# Side-chain edits in a minibinder for TrmO

The target is the bacterial tRNA (N6-threonylcarbamoyladenosine(37)-N6)-methyltransferase TrmO.

Target sequence: MKFILKPIGIIHTSLTDKHNSPIQSSRSDIAGTIEVFPQYMEGLDGIEAFSHIYLLYRFHQVDQEVALKVKPFLDDQEHGVFATRYPNRPNPLGFSVVQLTGRQANLLEFKGADMLDGTPLLDIKPYIPEFDVFSVSKSGWFTNRKMP

Starting binder sequence: SEEREIEAEYRRELRREAARFGRRQAKRKGYTRKQLMAVLAFINMLDLRPKGSPYAEEHYEYVSKFLTPEQLEEIERDFQRFKRRFEREFRRRQ

This is the structural model for those sequences.
């Protein structure tokens, strides 16, 4: 069975090289602009009431052969790709929590960019800490990660 | 660098002033709220993609529900004139 996800927009950032991108949005103060396609613009009603949103997007420069075991950037050992956030994976989806700083019709301004310029946007969801944040007892390989 | 900061300032100011331009155009024409949103979305597309790209077709399809081709052509001409004036004035302040 095949299904097709259609992008709902494009993410614009100053990041043009994946080797210079921040490891994740929470460690970035880089600004960006989310261009939501106009036919979806009504779906943004109410978004400005949230200071933070999830961006779900596709790594558009991942065209290499997919491996199910990878070395994530912060570790020297191989792990199963699903135990990592490595972009080269069966479905090269990414997600970031970013700070919404403004809106202008179908454009959203944000801080916390960690994705490349031109990245196709698949969805937006509000960040709701009461749903999303947990205290954890184990973090796998991340506990002994290389510090950037 | 100073060049990157100036470019960022240019884009922030242009984005703000482009929105004001769009609101003035819509007010002058007595446009509905839906027409205003279409004007602003069209201006955002022109600002981000000044040439017709494959993606631009979806923008034109949407805005064409609210604005005629003549209205869109007028907005594009007026916006390009506005951008040239904005760039000249921004450079003078540097």
């Amino acid at each position: 069975m095949k299904f097709i996800l259609k992008p709902i927009g494009i993410i614009h950032t100053s990041l043009t090289d994946k080797h210079n991108s921040p490891i994740q949005s929470s460690r970035s103060d880089i600004a960006g602009t989310i261009e939501v396609f106009p036919q979806y613009m009504e779906g943004l009603d109410g978004i400005e009431a949230f200071s933070h949103i999830y961006l779900l997007y596709r790594f558009h420069q991942v065209d290499q052969e997919v491996a199910l075991k990878v070395k994530p950037f912060l570790d020297d050992q191989e792990h199963g790709v699903f135990a990592t956030r490595y972009p080269n994976r069966p479905n090269p989806l990414g997600f970031s929590v970013v700070q919404l700083t403004g809106r202008q019709a179908n454009l959203l301004e944000f801080k916390g960019a960690d994705m490349l310029d031109g990245t196709p946007l698949l969805d937006i969801k509000p960040y709701i800490p009461e749903f999303d944040v947990f205290s954890v007892s184990k973090s796998g390989w991340f506990t002994n990660r290389k510090m950037p | 660098s100073e060049e990157r900061e100036i470019e960022a300032e240019y884009r922030r100011e242009l984005r703000r002033e482009a929105a004001r331009f769009g609101r003035r155009q819509a007010k002058r024409k007595g446009y509905t709220r839906k027409q205003l949103m279409a004007v602003l979305a069209f201006i955002n597309m022109l600002d981000l993609r000044p040439k017709g790209s494959p993606y631009a077709e979806e923008h034109y399809e949407y805005v064409s529900k609210f604005l005629t081709p003549e209205q869109l052509e007028e907005i594009e001409r007026d916006f390009q004139r506005f951008k040239r004036r904005f760039e000249r004035e921004f450079r003078r302040r540097q």

Every structure and outcome below is a computed prediction, and none has been measured.

## Mutant 1: A41Y and N44V

With A41Y and N44V, the binder comes out far behind the starting design in the prediction. Both sites lie in helix 2, where A41 rests against target P38, and N44 hydrogen-bonds to target N106 while touching target L107. The mutant cannot be placed reliably on the target. Tyrosine may be too bulky, and valine has no side-chain hydrogen bond to offer, but their effects cannot be separated. The starting design remains the baseline.

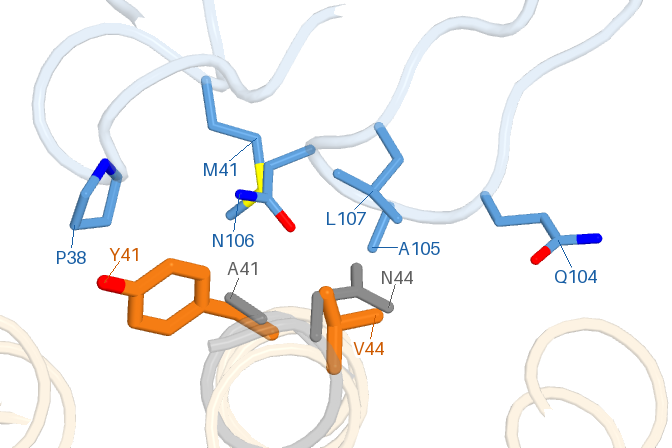
Binder edits A41Y and N44V near target P38, N106 and L107, with old side chains gray, new ones orange and target residues blue. Throughout, dashed lines are the polar contacts of just the one model drawn; the text follows the consensus of the predictions, so the two can differ.

## Mutant 2: K34R and E58I

The pair K34R and E58I comes out about level with the baseline and is not kept. In helix 2, K34 only grazes target E42, and arginine finds no lasting partner. In helix 3, E58 brushes target Q39, whereas isoleucine lies against target F37. Binder N44 gains a hydrogen bond to target Q104, and binder A41 loses target P38. These small shifts may offset one another.

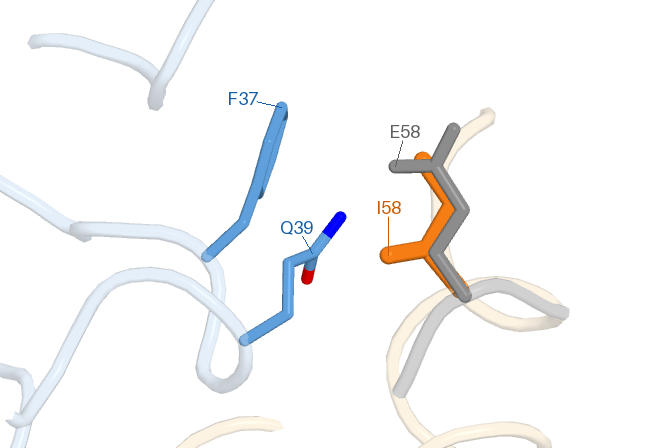
Binder edit E58I beside target F37 and Q39.

## Mutant 3: R49H

R49H comes out ahead in the prediction and becomes the baseline. The arginine, in a binder loop, forms a salt bridge with target E35, and histidine makes a hydrogen bond to the same carboxylate. A salt bridge therefore seems unnecessary here. The shorter, less flexible histidine may be easier to hold in place, although the contacts alone do not explain the gain.

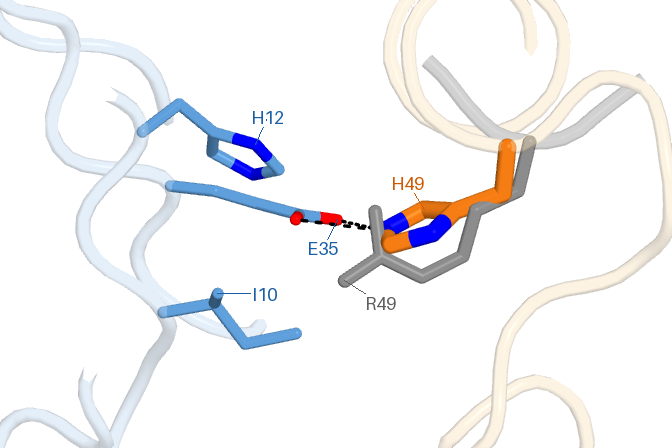
Binder edit R49H with target I10, H12 and E35.

## Mutant 4: N44W and L48I

Together, N44W and L48I put the design far behind the baseline. In helix 2, N44 hydrogen-bonds to target Q104 and N106. Tryptophan bonds to the backbone of target Q104 and still touches L107, but gives up N106. A turn along the helix, binder L48 spans target H12, E35 and L107, while isoleucine reaches only E35. Binder R15 also loses target L107, though binder R23 gains a hydrogen bond to target Q104. Either new shape could be a poor fit.

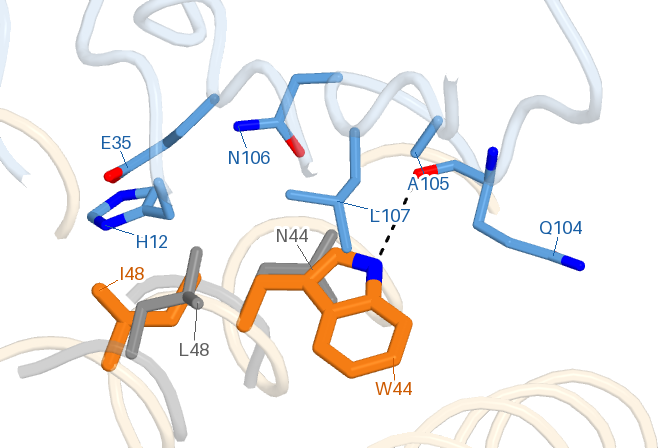
Binder edits N44W and L48I among target H12, E35, Q104, N106 and L107.

## Mutant 5: L48R

On its own, L48R comes out far behind in the prediction. Arginine keeps the leucine's contacts with target H12 and L107 but loses E35, despite their opposite charges. Elsewhere, binder R15 parts from target L107, and binder A41 from target P38. A long, charged side chain appears to unsettle a site that suits a compact hydrophobic one.

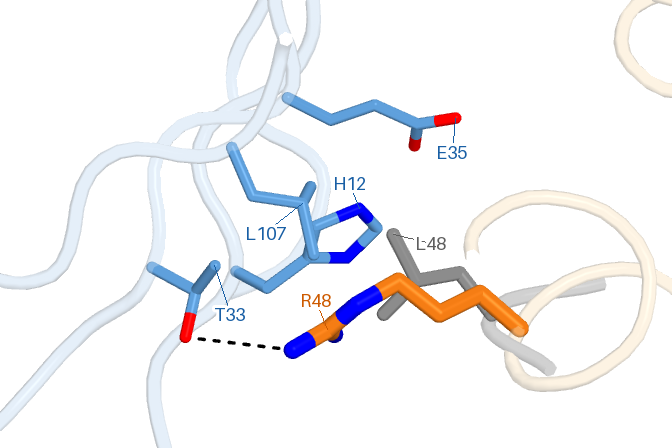
Binder edit L48R facing target H12, T33, E35 and L107.

## Mutant 6: Y55V and E58M

The mutant carrying Y55V and E58M comes out ahead, and both helix 3 edits pass into the baseline. Binder Y55 covers target P7, I10 and F37, of which valine retains only F37. Methionine replaces the glutamate's glancing contact with target Q39 by settling against F37, a plausible match of nonpolar chain and aromatic ring. Binder H59 gains a hydrogen bond to target N106, while binder A41 and L48 lose target P38 and H12, respectively. Neither edit can take sole credit.

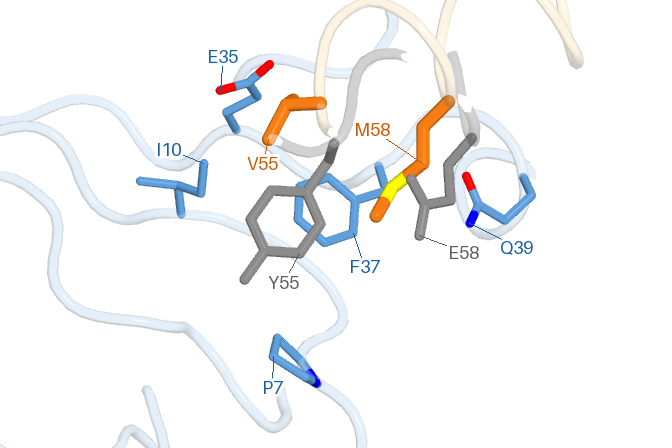
Binder edits Y55V and E58M near target P7, I10, F37 and Q39.

## Mutant 7: R23K and H49Y

Combining R23K with H49Y leaves the binder far behind in the prediction. In helix 1, R23 hydrogen-bonds to target Q104, whereas lysine makes no persistent contact. The loop tyrosine preserves the histidine's interactions with target E35 and adds packing and a hydrogen bond with target H12. Binder H59 now touches target E35 but loses its bond to N106, and binder R15 loses its bond to target T33. The broken hydrogen bonds may outweigh the added contacts.

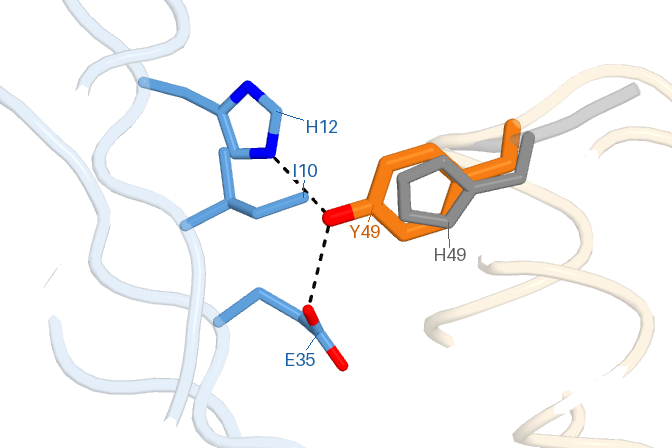
Binder edit H49Y with target I10, H12 and E35.

## Mutant 8: R23Y and L40T

R23Y and L40T come out behind the baseline. Tyrosine, like lysine before it, drops the arginine's hydrogen bond to target Q104 and holds nothing else. In helix 2, threonine still meets target A105, but offers less nonpolar surface than leucine. Binder R15 comes to rest against target Q104 and loses its bond to T33. Either edit could account for the decline.

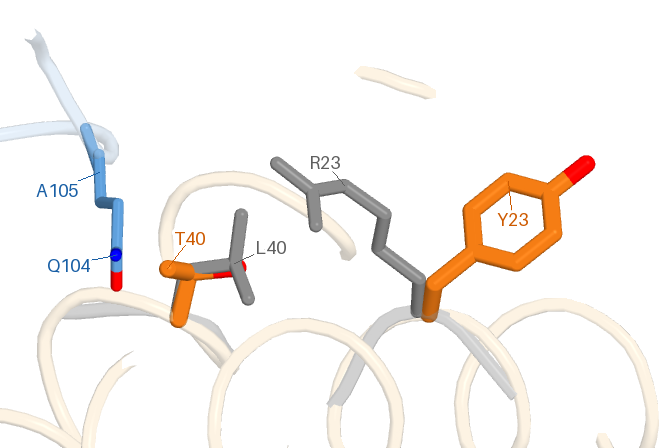
Binder edits R23Y and L40T beside target Q104 and A105.

## Mutant 9: M58Q

With M58Q, the design comes out behind in the prediction. Both side chains lie against target F37, so no lost contact explains the result. Glutamine is similar in length to methionine but ends in a polar amide, which is probably a poorer neighbor for the phenyl ring. Methionine stays in the baseline.

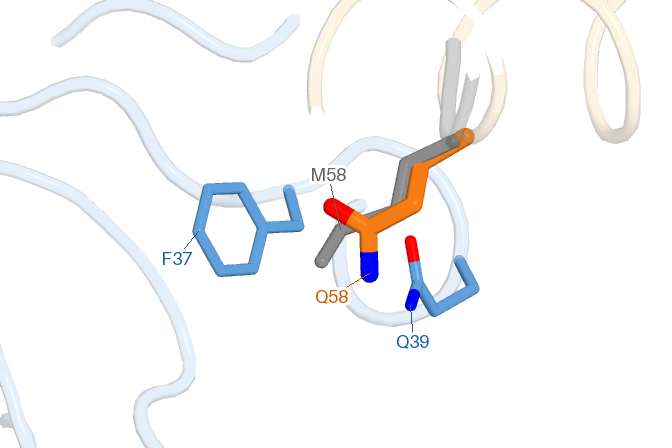
Binder edit M58Q next to target F37 and Q39.

## Mutant 10: N44Q

The single edit N44Q comes out far behind. Glutamine keeps the hydrogen bond to the backbone of target Q104 and the contact with L107, but misses N106. Binder L48 also separates from target E35 and L107, and binder R15 loses its bond to target T33. Since the amide group is unchanged, the likely problem is reach: an extra methylene seems to misplace the amide and disturb the surrounding packing.

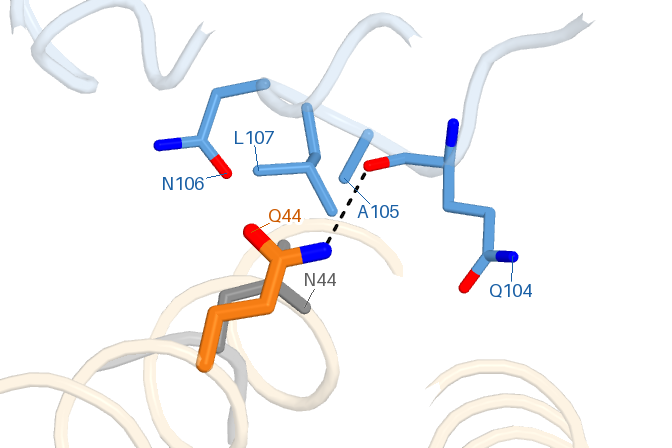
Binder edit N44Q against target Q104, A105, N106 and L107.

## Mutant 11: H59M

H59M falls behind the baseline in the prediction. From helix 3, the histidine hydrogen-bonds to target E35 and N106 and leans on P38. Methionine keeps only the P38 contact, and binder Y62 loses touch with target M41. Nonpolar bulk alone appears insufficient where the target presents a carboxylate and an amide.

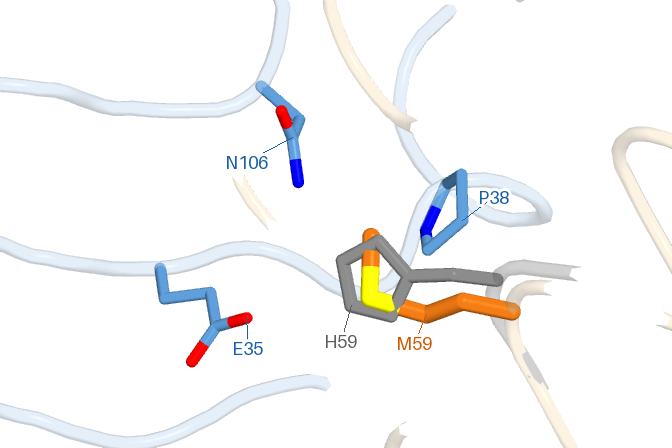
Binder edit H59M with target E35, P38 and N106.

## Mutant 12: H59Y

H59Y comes out ahead in the prediction and joins the baseline. Tyrosine retains the hydrogen bonds to target E35 and N106 and the contact with P38, and it also presses against E35. Its hydroxyl can both donate and accept a hydrogen bond, so it plausibly does the histidine's polar work while its larger ring fills more space.

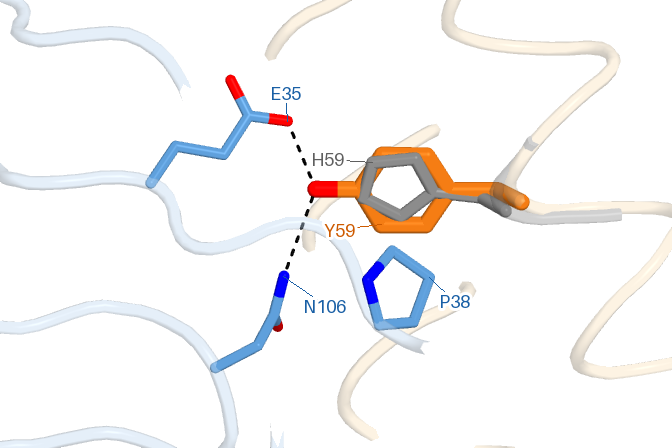
Binder edit H59Y with target E35, P38 and N106.

## Mutant 13: R15M and H49N

When R15M and H49N are combined, the mutant comes out behind. In helix 1, R15 forms a salt bridge with target E109, hydrogen-bonds to T33 and lies along L107. Methionine exchanges these for simple packing against target R103, Q104 and E109. The loop asparagine keeps the hydrogen bond to target E35 without the histidine's packing, and binder M58 and Y62 both lose target Q39. Each edit removes something plausibly useful.

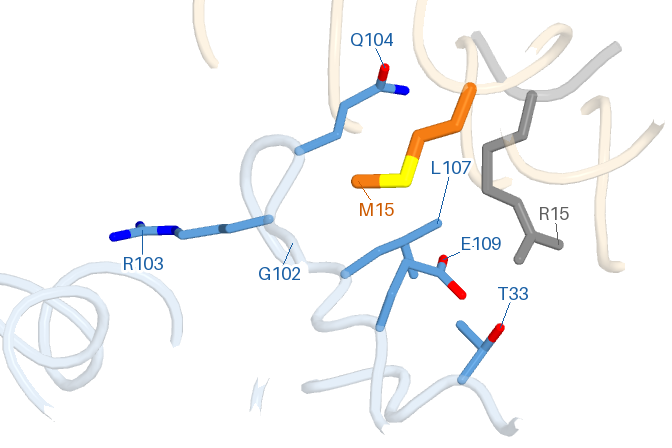
Binder edit R15M among target T33, R103, Q104, L107 and E109.

## Mutant 14: H49S and Y59Q

The prediction places H49S with Y59Q far behind the baseline. Binder H49 and Y59 both hydrogen-bond to target E35 and rest against it, and the tyrosine also engages target N106 and P38. No dependable complex emerges for the mutant, so its contacts are unknown. Serine and glutamine are still polar, which suggests that ring shape or reach matters at one or both positions.

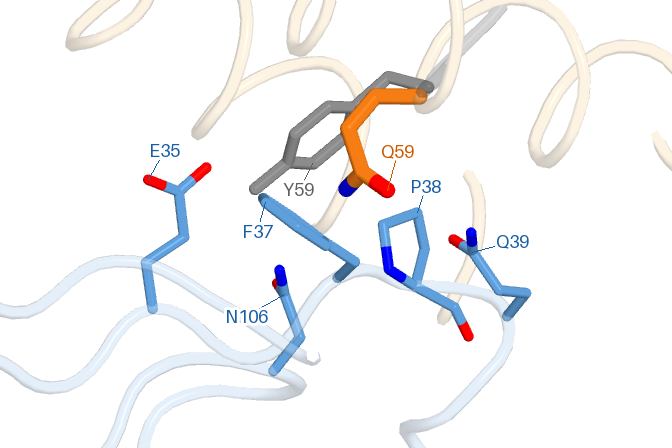
Binder edit Y59Q, laid onto the baseline's pose, near target E35, F37, P38 and N106.

## Mutant 15: R15L and N44D

R15L and N44D together come out far behind in the prediction. Both new side chains still touch target L107, but the polar interactions disappear: those of binder R15 with target T33 and E109, and those of binder N44 with target Q104 and N106. Leucine has no polar group, and aspartate lacks the asparagine's hydrogen-bond donor. The pair also makes the binder more negative near target E35 and E109, which may add to the cost.

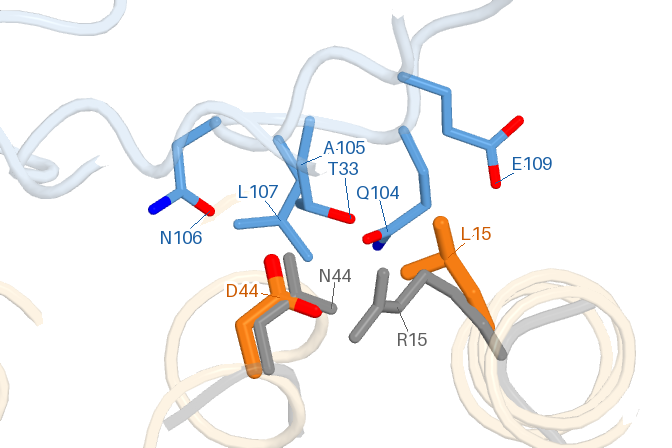
Binder edits R15L and N44D near target T33, Q104, N106, L107 and E109.

## Mutant 16: A19H

A19H comes out about even with the baseline, which keeps its alanine. This helix 1 position touches target Q104 with either side chain. There appears to be room for the larger ring, but it finds no new partner.

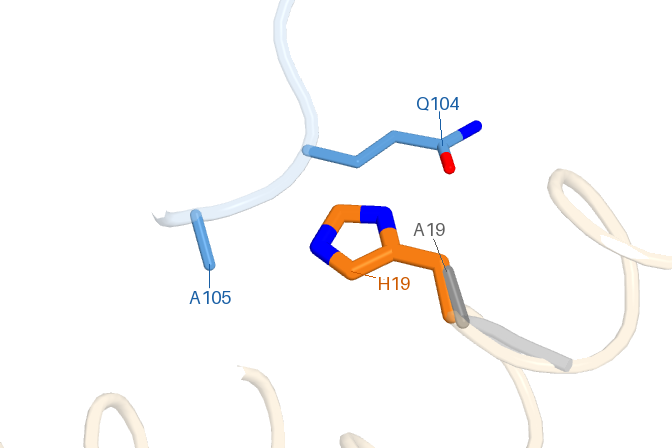
Binder edit A19H beside target Q104 and A105.

## The resulting design

The best design is mutant 12, which carries R49H, Y55V, E58M and H59Y. It comes out far ahead of the starting design in the prediction, and its interface is modelled with confidence.

Final binder sequence: SEEREIEAEYRRELRREAARFGRRQAKRKGYTRKQLMAVLAFINMLDLHPKGSPVAEMYYEYVSKFLTPEQLEEIERDFQRFKRRFEREFRRRQ

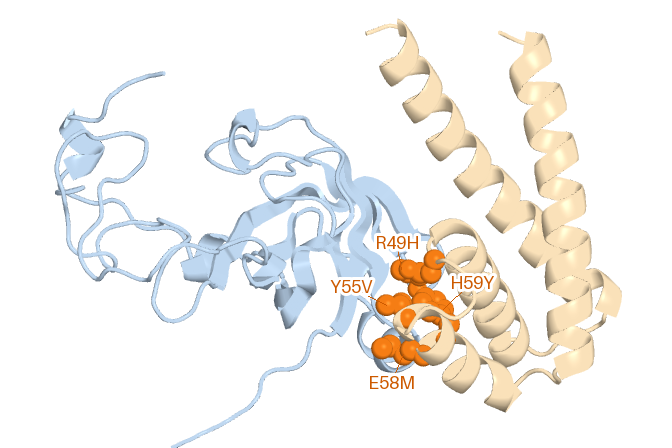
The whole final complex, with the target pale blue, the binder pale orange and side chains that differ from the start as orange spheres.

## What this target wants from a binder

The predictions favor a close fit along binder helix 2. Position 44 does best as asparagine, which hydrogen-bonds to target N106 and the Q104 backbone, and position 48 as leucine, lying across target E35 and L107. Every mutant altered at either site falls far behind, including those with a single edit. Binder M37 and L40 add nonpolar contact around target A105.

Around target E35, the predictions favor rings that both pack and hydrogen-bond: histidine at binder position 49 and tyrosine at 59. Target F37 is met by the nonpolar binder residues V55 and M58, with methionine preferred to glutamine at 58, while binder Y62 covers target P38, Q39 and M41. In helix 1, R15 supplies a positive charge for target E109 and a hydrogen bond to target T33. Both it and binder R23 seem worth keeping, although neither is edited alone.

The changes to avoid, for predicted binding, are lengthening the amide at binder position 44, putting arginine at 48, making 58 polar and removing the hydrogen-bonding group at 59.